Interviewer: The site features a tyrosine on a strand, near a loop bearing arginine and lysine. The target is a DUF3343 domain-containing protein from Dehalobacterium formicoaceticum: MTLENSYCVVIACGNTHVAMKVQKILNERGFNVFMMPTLRKIAAGCGLSIRFSSDELSNIQKSVYEMSIEPSLHQFYKVETNMGKYKVSQIG

The starting binder is a nanobody: DVQLVESGGGSVQAGGSLRLSCAASGRTSSLDAMAWFRQAPGKEREFVVAIFLWLGLTSYADSVKGRFTISVDNAKDTVYLQMNSLKPEDTAVYYCAALRDTDGEGDTYDYWGLGTQVTVSS

Computed backbone of the complex, before any changes:
């Protein structure tokens, strides 16, 4: 049995329109992304965020950049779990 | 404002299987995680497994990894623990717990059930 840290990535969006737009376009491009309530540790402009697997991070970051959305309206966070708790840290 | 009720405990011989359920009721929509802990007589309560309802992540203690599987129903109100290849050292009271506040501190979970006994005889 192997111990590994589990993590995913979350996009915190500045408003609901941005969240819905980002999710729609990422799904259309074949990414596996899910809408979720924004974690309490994240200061965001709306209560909706988009989560996805760390495997897709660099491709999703590139895809979101190409949408030409105001940078302050989307921020990426790494979410790691350990022993029943989780930790959030902002990433590029 | 959240109640947790465990079920499915019982006695089984080593190598056997049991499936535990934990039904959550009340204000459950804001729960971030549900988990199982266990406590054997004379020992401290220990973490077994958690599922992070919105993140889609699970976290298992080493001692149960590969043998136990956590899952949740579509409404995210009931979690299940499938326990396979049970060993006498798995004997304990199993507690369901739920987390509403996810600050990442080392604090305990917010809500707790009364527990269900699992006994594994050799």
């Amino acid at each position: 049995m192997t111990l590994e840290n589990s993590y995913c990535v979350v996009i915190a969006c500045g408003n609901t329109h941005v969240a819905m737009k980002v999710q729609k376009i990422l799904n259309e491009r074949g990414f596996n992304v899910f809408m979720m309530p924004t974690l309490r540790k994240i200061a965001a402009g709306c209560g909706l965020s988009i989560r996805f697997s760390s495997d897709e991070l660099s491709n999703i970051q590139k895809s979101v950049y190409e949408m030409s959305i105001e940078p302050s309206l989307h921020q990426f966070y790494k979410v790691e779990t350990n022993m029943g708790k989780y930790k959030v840290s902002q990433i590029g | 404002d959240v109640q947790l009720v465990e079920s499915g405990g019982g006695s089984v011989q080593a190598g056997g299987s049991l499936r535990l359920s934990c039904a959550a009721s009340g204000r459950t929509s804001s729960l971030d995680a549900m988990a199982w802990f266990r406590q054997a007589p004379g020992k401290e309560r220990e973490f077994v497994v958690a599922i992070f309802l919105w993140l889609g992540l699970t976290s298992y203690a080493d001692s149960v990894k590969g043998r136990f599987t956590i899952s949740v129903d579509n409404a995210k109100d009931t979690v299940y623990l499938q326990m396979n290849s049970l060993k006498p050292e798995d004997t304990a009271v199993y507690y369901c717990a739920a987390l509403r506040d996810t600050d990442g501190e080392g604090d305990t979970y917010d809500y707790w059930g009364l527990g269900t006994q699992v006994t594994v005889s050799s």

How do they meet?

Designer: Structures and binding effects here are all computer predictions, not measurements. Numbering is sequential along each chain, not an antibody scheme. The binder's CDR2 loop covers target strands around Cys8, Met36 and Tyr86, while CDR3 reaches the target's Arg40 and Lys41. Each trial edits the best binder so far, the parent.

Interviewer: First, glycine 56 to serine and glycine 104 to serine. They graze the target's Arg51 and Lys41, respectively. Is this neutral for predicted binding?

Designer: Yes, about neutral, so the parent stays. Ser56 makes a backbone hydrogen bond with target Leu3, but those to Arg51 and Lys41 from neighbouring binder residues disappear, perhaps cancelling the gain.

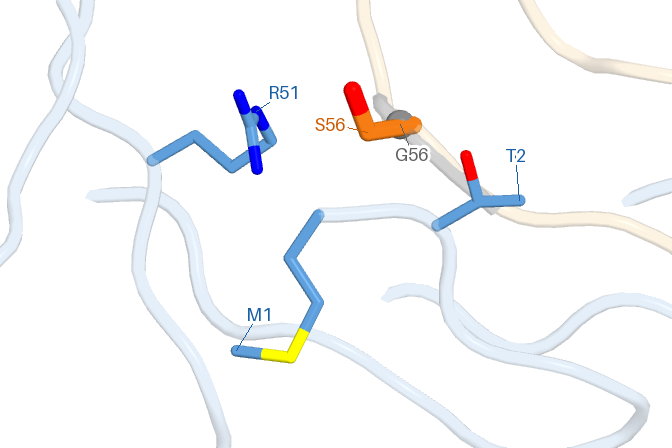
Glycine 56 to serine near target Met1, Thr2 and Arg51, with old side chains gray, new ones orange and target residues blue. These views use one predicted model apiece and draw its polar contacts as dashes; the description keeps to bonds found in a majority of the models.

Interviewer: Aspartate 32 to leucine, and leucine 57 to aspartate. The first brushes target Tyr86; the second rests on Tyr7, Cys8 and Thr81. The predicted effect?

Designer: Neutral. The pose shifts: Leu32 meets target Leu39 and Tyr86, while Asp57 hydrogen-bonds to Thr81 but leaves Tyr7 and Cys8. One nonpolar contact seemingly replaces another.

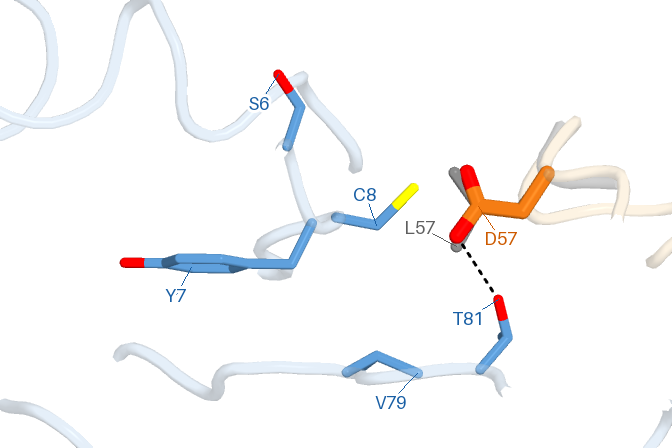
Leucine 57 to aspartate near target Tyr7, Cys8 and Thr81.

Interviewer: Phenylalanine 52 to leucine, and aspartate 103 to arginine. The ring lies against target Thr81, Gly84, Lys85 and Tyr86; the aspartate has a backbone bond to Lys41. What's the verdict?

Designer: Unfavourable, with weaker predicted binding. Leu52 keeps only Tyr86, and Arg103 just skims target Arg40. Lost coverage or charge repulsion could be responsible.

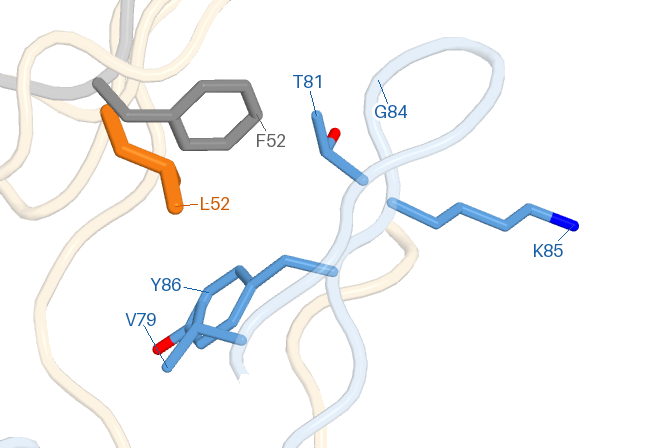
Phenylalanine 52 to leucine near target Thr81, Gly84 and Tyr86.

Interviewer: Aspartate 101 to glutamate, and aspartate 103 to proline. One forms a salt bridge with target Arg40, the other that Lys41 bond. A neutral change?

Designer: Yes, as modelled. Both links go, but Pro103 settles against Arg40 and Lys41, which may compensate.

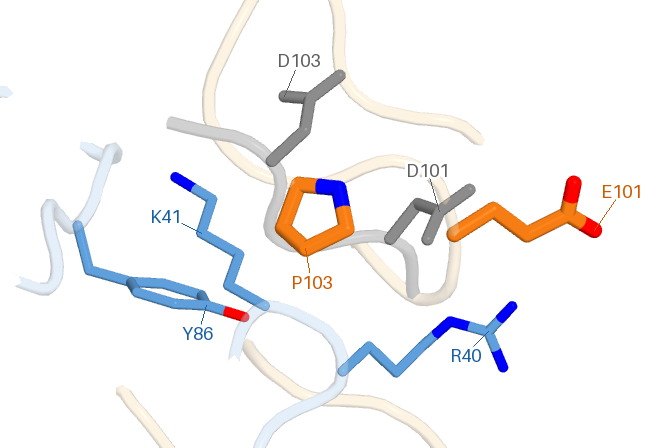
Aspartate 101 to glutamate and aspartate 103 to proline near target Arg40 and Lys41.

Interviewer: Leucine 99 to arginine, and glutamate 105 to aspartate. They hardly reach the target's Gly84 and Lys85, respectively. The computed effect?

Designer: Strongly positive, and this becomes the parent. Arg99 hydrogen-bonds to the backbone of Gly84 and lies against Tyr86, while Asp105 only brushes Lys41. Arginine's reach and hydrogen-bond donors plausibly suit that exposed backbone, though the edits aren't separated. The binder's Trp54 and Asp101 also gain contact with target Leu39.

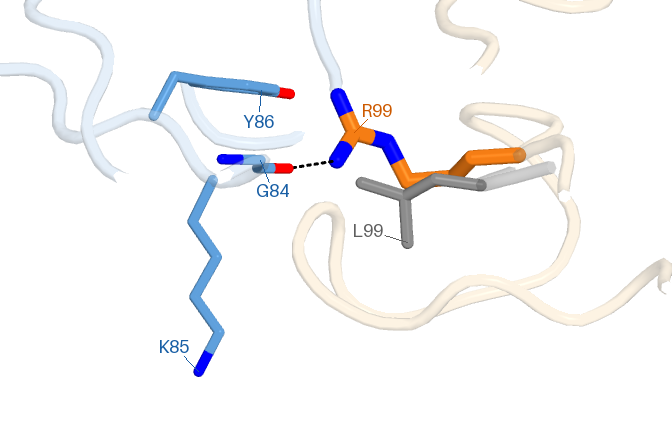
Leucine 99 to arginine near target Gly84, Lys85 and Tyr86.

Interviewer: Phenylalanine 52 to isoleucine, and serine 59 to arginine. The ring covers the target's Tyr86 strand; the serine hydrogen-bonds to Met83's backbone. Your verdict?

Designer: Very unfavourable in the prediction, with no reliable docking. Isoleucine may cover too little, or arginine may crowd the Met83 turn.

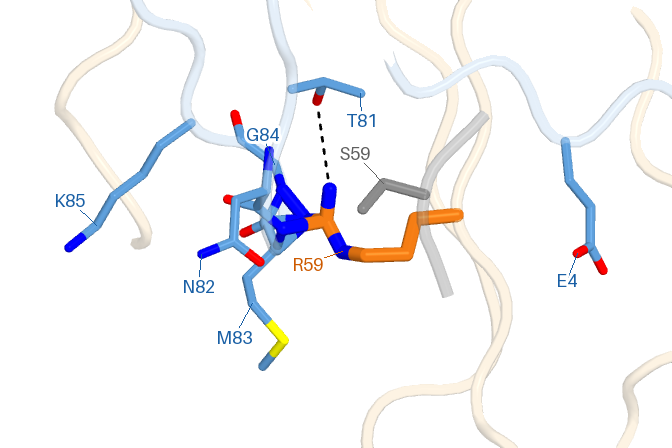
Serine 59 to arginine near target Thr81, Asn82 and Met83.

Interviewer: Phenylalanine 52 to arginine, taking that same ring, and aspartate 101 to glutamate. Asp101 now touches target Leu39 and hydrogen-bonds to Arg40's backbone and Tyr86. Is that neutral?

Designer: No, it's predicted to be highly detrimental, and the binder finds no convincing position. I suspect the charge replacing the ring, as Glu101 is tolerated earlier, albeit in another parent.

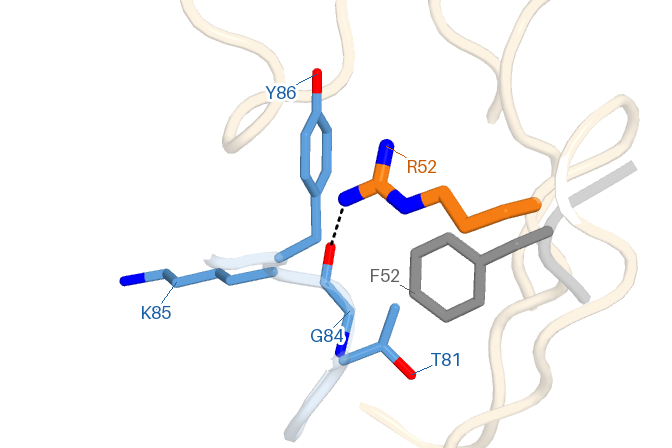
Phenylalanine 52 to arginine near target Thr81, Lys85 and Tyr86.

Interviewer: Leucine 57 to tyrosine, and aspartate 107 to tryptophan. The leucine contacts target Tyr7, Cys8 and Thr81; the aspartate pairs with Lys41 and touches Lys85. The effect on modelled binding?

Designer: Sharply negative. Tyr57 loses Thr81, and Trp107 keeps Lys85 but cannot form the salt bridge. Two CDR3 backbone bonds to Arg40 also vanish, suggesting a loosened loop.

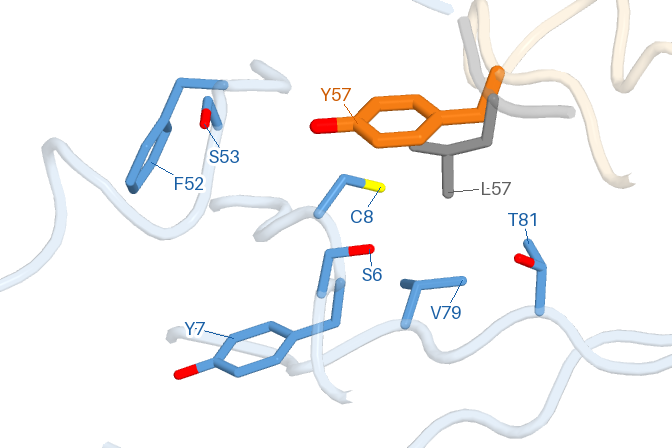
Leucine 57 to tyrosine near target Tyr7, Cys8 and Thr81.

Interviewer: Glycine 106 to leucine, and aspartate 107 to threonine. The glycine skims target Lys41 and Tyr86; the aspartate holds that salt bridge. The verdict?

Designer: Unfavourable, with much weaker predicted binding. Leu106 finds no lasting partner, and Thr107 retains only Lys85. The same Arg40 bonds go, so Asp107's charge may anchor the loop, though both its replacements come with another edit.

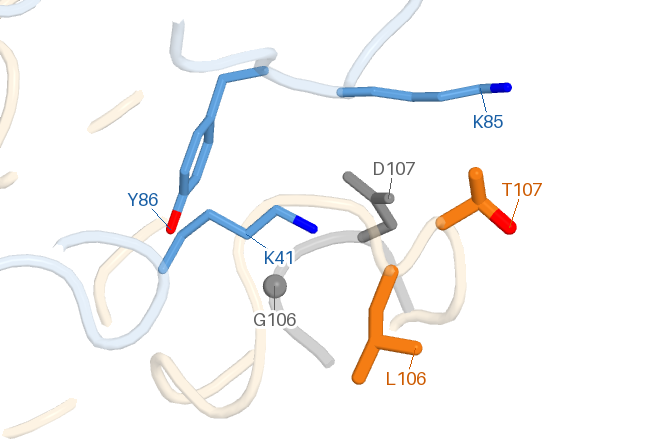
Glycine 106 to leucine and aspartate 107 to threonine near target Lys41 and Lys85.

Interviewer: Serine 59 to tryptophan, and glycine 104 to tyrosine. They bond to the target backbone at Met83 and Arg40, respectively. Is binding unchanged?

Designer: No, it's computed to be far worse, without a trustworthy pose. Either large ring might obstruct a close approach to the backbone.

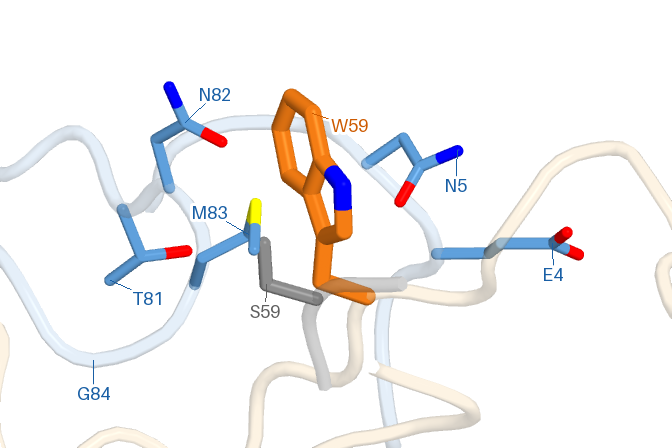
Serine 59 to tryptophan near target Asn82, Met83 and Gly84.

Interviewer: Leucine 55 to phenylalanine, and serine 59 to asparagine. The leucine sits among target Cys8, Met36, Leu39, Val79 and Tyr86, its backbone bonded to Arg51; the serine bonds to Met83. The predicted effect?

Designer: Neutral. Phe55 keeps those contacts, and Asn59 hydrogen-bonds to Thr81 and the backbone from Asn82 to Gly84. The binder's Arg99 loses its Gly84 bond, possibly offsetting that. The parent stands.

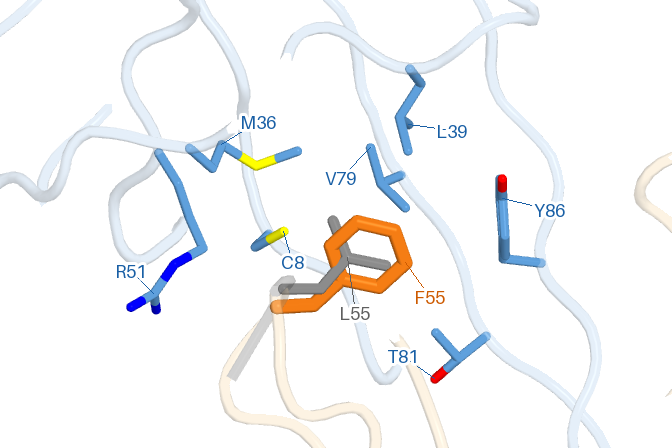
Leucine 55 to phenylalanine near target Cys8, Met36 and Val79.

Interviewer: Threonine 102 to leucine, and aspartate 103 to glutamine. The threonine has a backbone bond to target Arg40, which the aspartate merely grazes. What's the verdict?

Designer: Favourable: predicted binding improves, making this the parent. Leu102 lightly touches Pro37, Thr38 and Arg40, and Gln103 has no stable contact. On target Tyr86, the binder's Asp101 gains packing while Phe52 and Leu55 lose it. These contacts don't explain the gain.

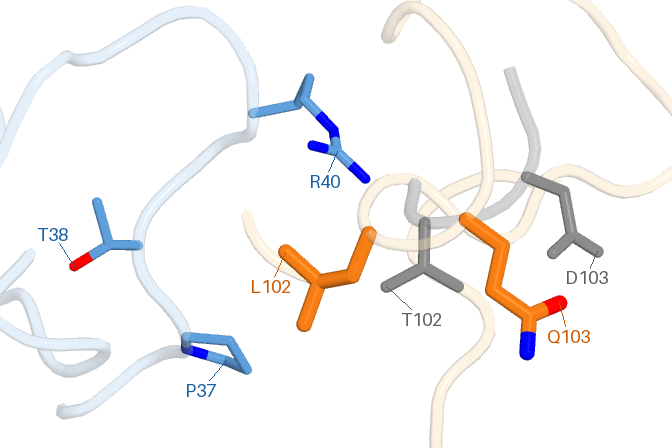
Threonine 102 to leucine and aspartate 103 to glutamine near target Pro37, Thr38 and Arg40.

Interviewer: Aspartate 101 to glycine, and glycine 106 to leucine. The aspartate hydrogen-bonds to target Tyr86 and Arg40's backbone; the glycine brushes those residues and Lys41. Neutral?

Designer: No, very detrimental in the model. Leu106 leans on all three, but Gly101 scarcely reaches Arg40. The added packing apparently cannot replace the hydrogen bonds, or leucine distorts the loop.

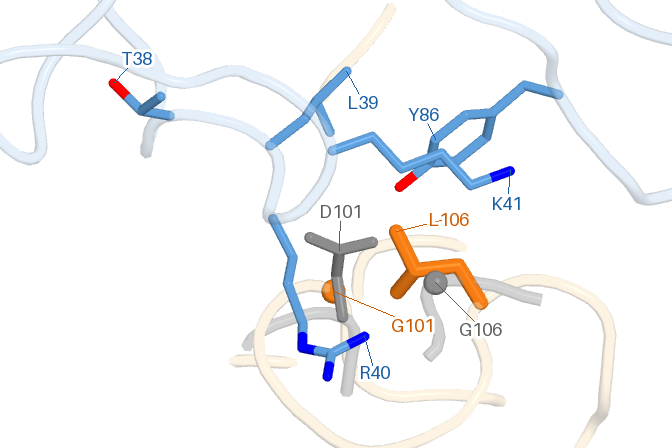
Aspartate 101 to glycine and glycine 106 to leucine near target Arg40, Lys41 and Tyr86.

Interviewer: Glycine 56 to valine, and glycine 104 to tyrosine. One skims target Arg51; the other has its backbone bond to Arg40. The expected effect?

Designer: Strongly negative. Val56 presses on Arg51, but the Arg40 bond goes, as do the binder's Leu55 bond to Arg51 and Arg99 bond to Gly84. Bulk may reshape these loops, since serines here are tolerated in the starting design.

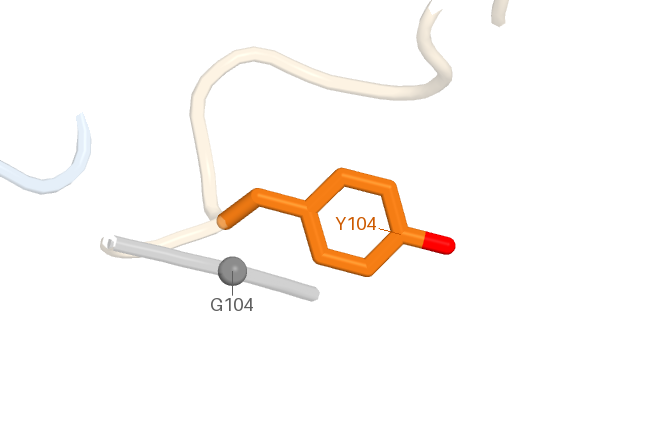
Glycine 104 to tyrosine, with no target residue close enough to draw.

Interviewer: Aspartate 101 to glutamate, and leucine 102 back to threonine. The aspartate links target Arg40 and Tyr86; the leucine grazes Pro37, Thr38 and Arg40. The verdict?

Designer: Unfavourable, with predicted binding weaker. Glu101 keeps the hydrogen bonds and adds a salt bridge to Arg40, while Thr102 only brushes it. The contacts don't account for the decline, which hints that Leu102 matters without proving it.

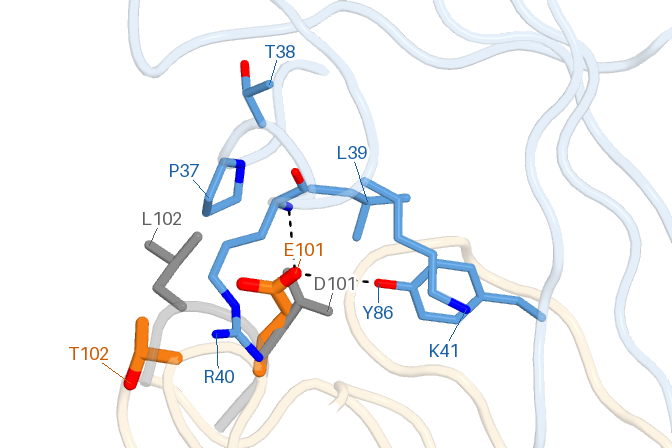
Aspartate 101 to glutamate and leucine 102 to threonine near target Leu39, Arg40 and Tyr86.

Interviewer: Glycine 56 to phenylalanine, beside target Arg51, and serine 59 to alanine, where the serine bonds to Met83. Is that neutral?

Designer: No, the prediction is far worse. Phe56 meets target Phe34 and Arg51, but the binder's Trp54 loses its Arg51 backbone bond, and alanine has no hydroxyl for Met83. New packing again seems to cost hydrogen bonds.

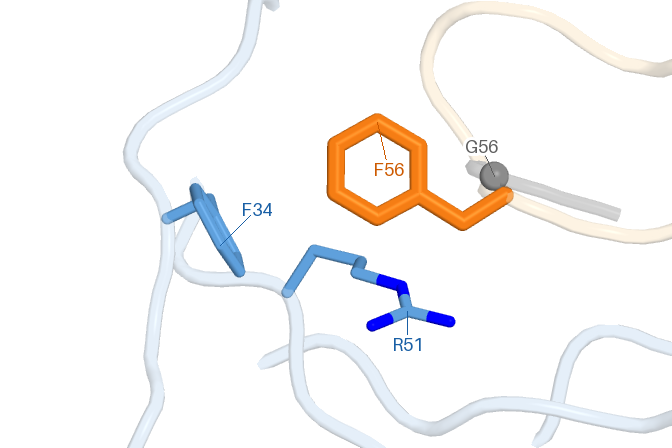
Glycine 56 to phenylalanine near target Phe34 and Arg51.

Interviewer: Serine 59 to arginine, and arginine 99 to phenylalanine. The serine bonds to target Met83, the arginine to Gly84 while touching Tyr86. The computed effect?

Designer: Severely negative, with no dependable pose. Phenylalanine's ring cannot donate that hydrogen bond, and Arg59 may again be too large.

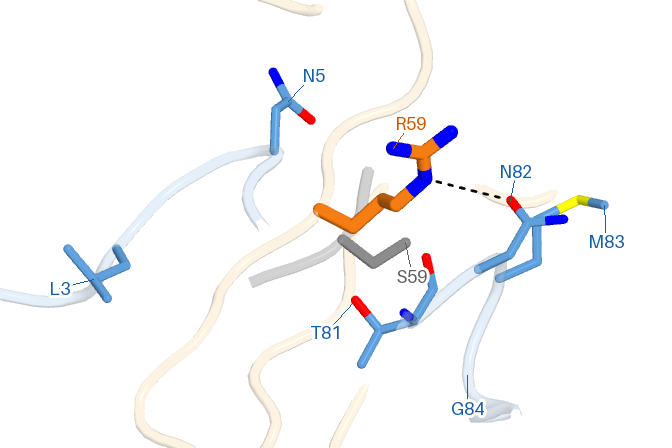
Serine 59 to arginine near target Asn82, Met83 and Gly84.

Interviewer: Phenylalanine 52 to glycine, and leucine 102 to isoleucine. The ring covers target Thr81, Gly84 and Lys85; the leucine skims Pro37, Thr38 and Arg40. Your verdict?

Designer: Unfavourable, with far weaker predicted binding and no settled placement. Removing the ring probably leaves a gap, though isoleucine may contribute.

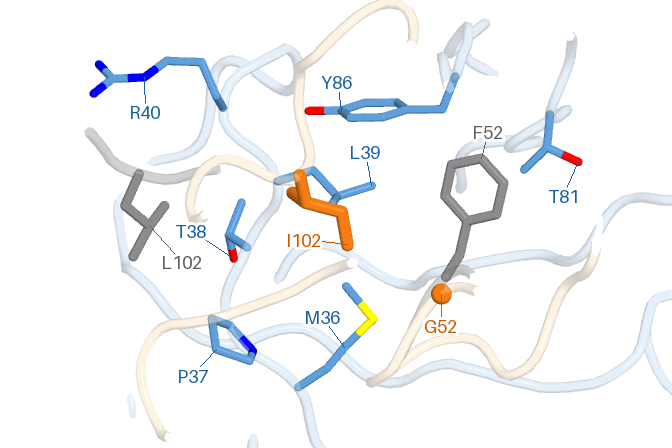
Phenylalanine 52 to glycine and leucine 102 to isoleucine, overlaid on the parent's pose near target Pro37, Arg40 and Thr81.

Interviewer: Arginine 99 back to leucine, and tyrosine 109 to phenylalanine. Both hydrogen-bond to target Gly84's backbone. A neutral change?

Designer: No, it's predicted to be very detrimental, and the pose becomes uncertain. Neither new side chain can donate a hydrogen bond, which likely leaves that turn unsecured.

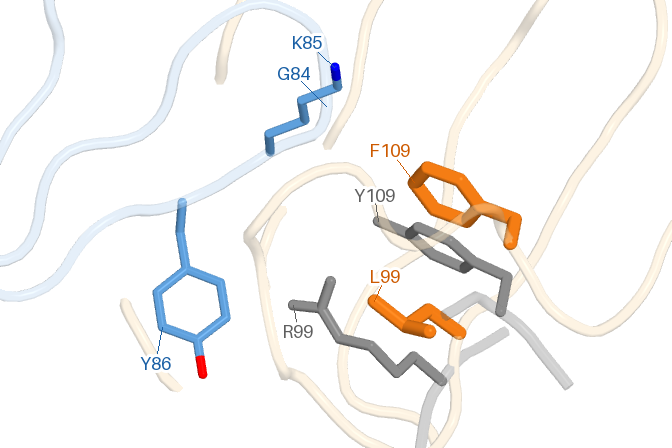
Arginine 99 to leucine and tyrosine 109 to phenylalanine near target Gly84, Lys85 and Tyr86.

Interviewer: Which design comes out best?

Designer: The one carrying leucine 99 to arginine, glutamate 105 to aspartate, threonine 102 to leucine and aspartate 103 to glutamine. It is predicted to bind far better than the start, with a confidently modelled interface: DVQLVESGGGSVQAGGSLRLSCAASGRTSSLDAMAWFRQAPGKEREFVVAIFLWLGLTSYADSVKGRFTISVDNAKDTVYLQMNSLKPEDTAVYYCAARRDLQGDGDTYDYWGLGTQVTVSS

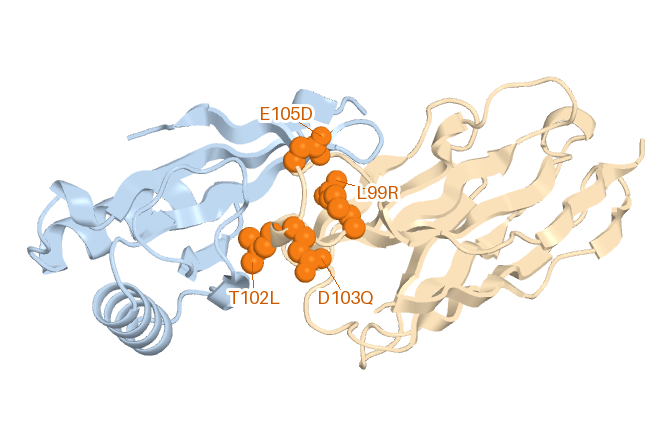
The final complex, target pale blue and binder pale orange, with changed side chains as orange spheres.

Interviewer: What does this target want from a binder?

Designer: With paired edits, single positions remain inferences. The predictions favour nonpolar cover for the target's strands: the binder's Phe52 over Thr81 and Lys85, Trp54 on Met36 and Pro37, and leucine or phenylalanine at 55 against Cys8 and Val79. The target's Met83 and Gly84 turn, also touched by framework Phe47, suits hydrogen-bond donors: Arg99, Tyr109 and a small polar residue at 59. Its basic loop suits acidic partners, Asp101 at Arg40 and Asp107 at Lys41, with Leu102 and Gln103 preferred as a pair nearby.

The predictions argue against losing the ring at binder position 52, adding bulk at 56, 59, 104 or 106, and trading hydrogen bonds to the target's backbone for extra packing.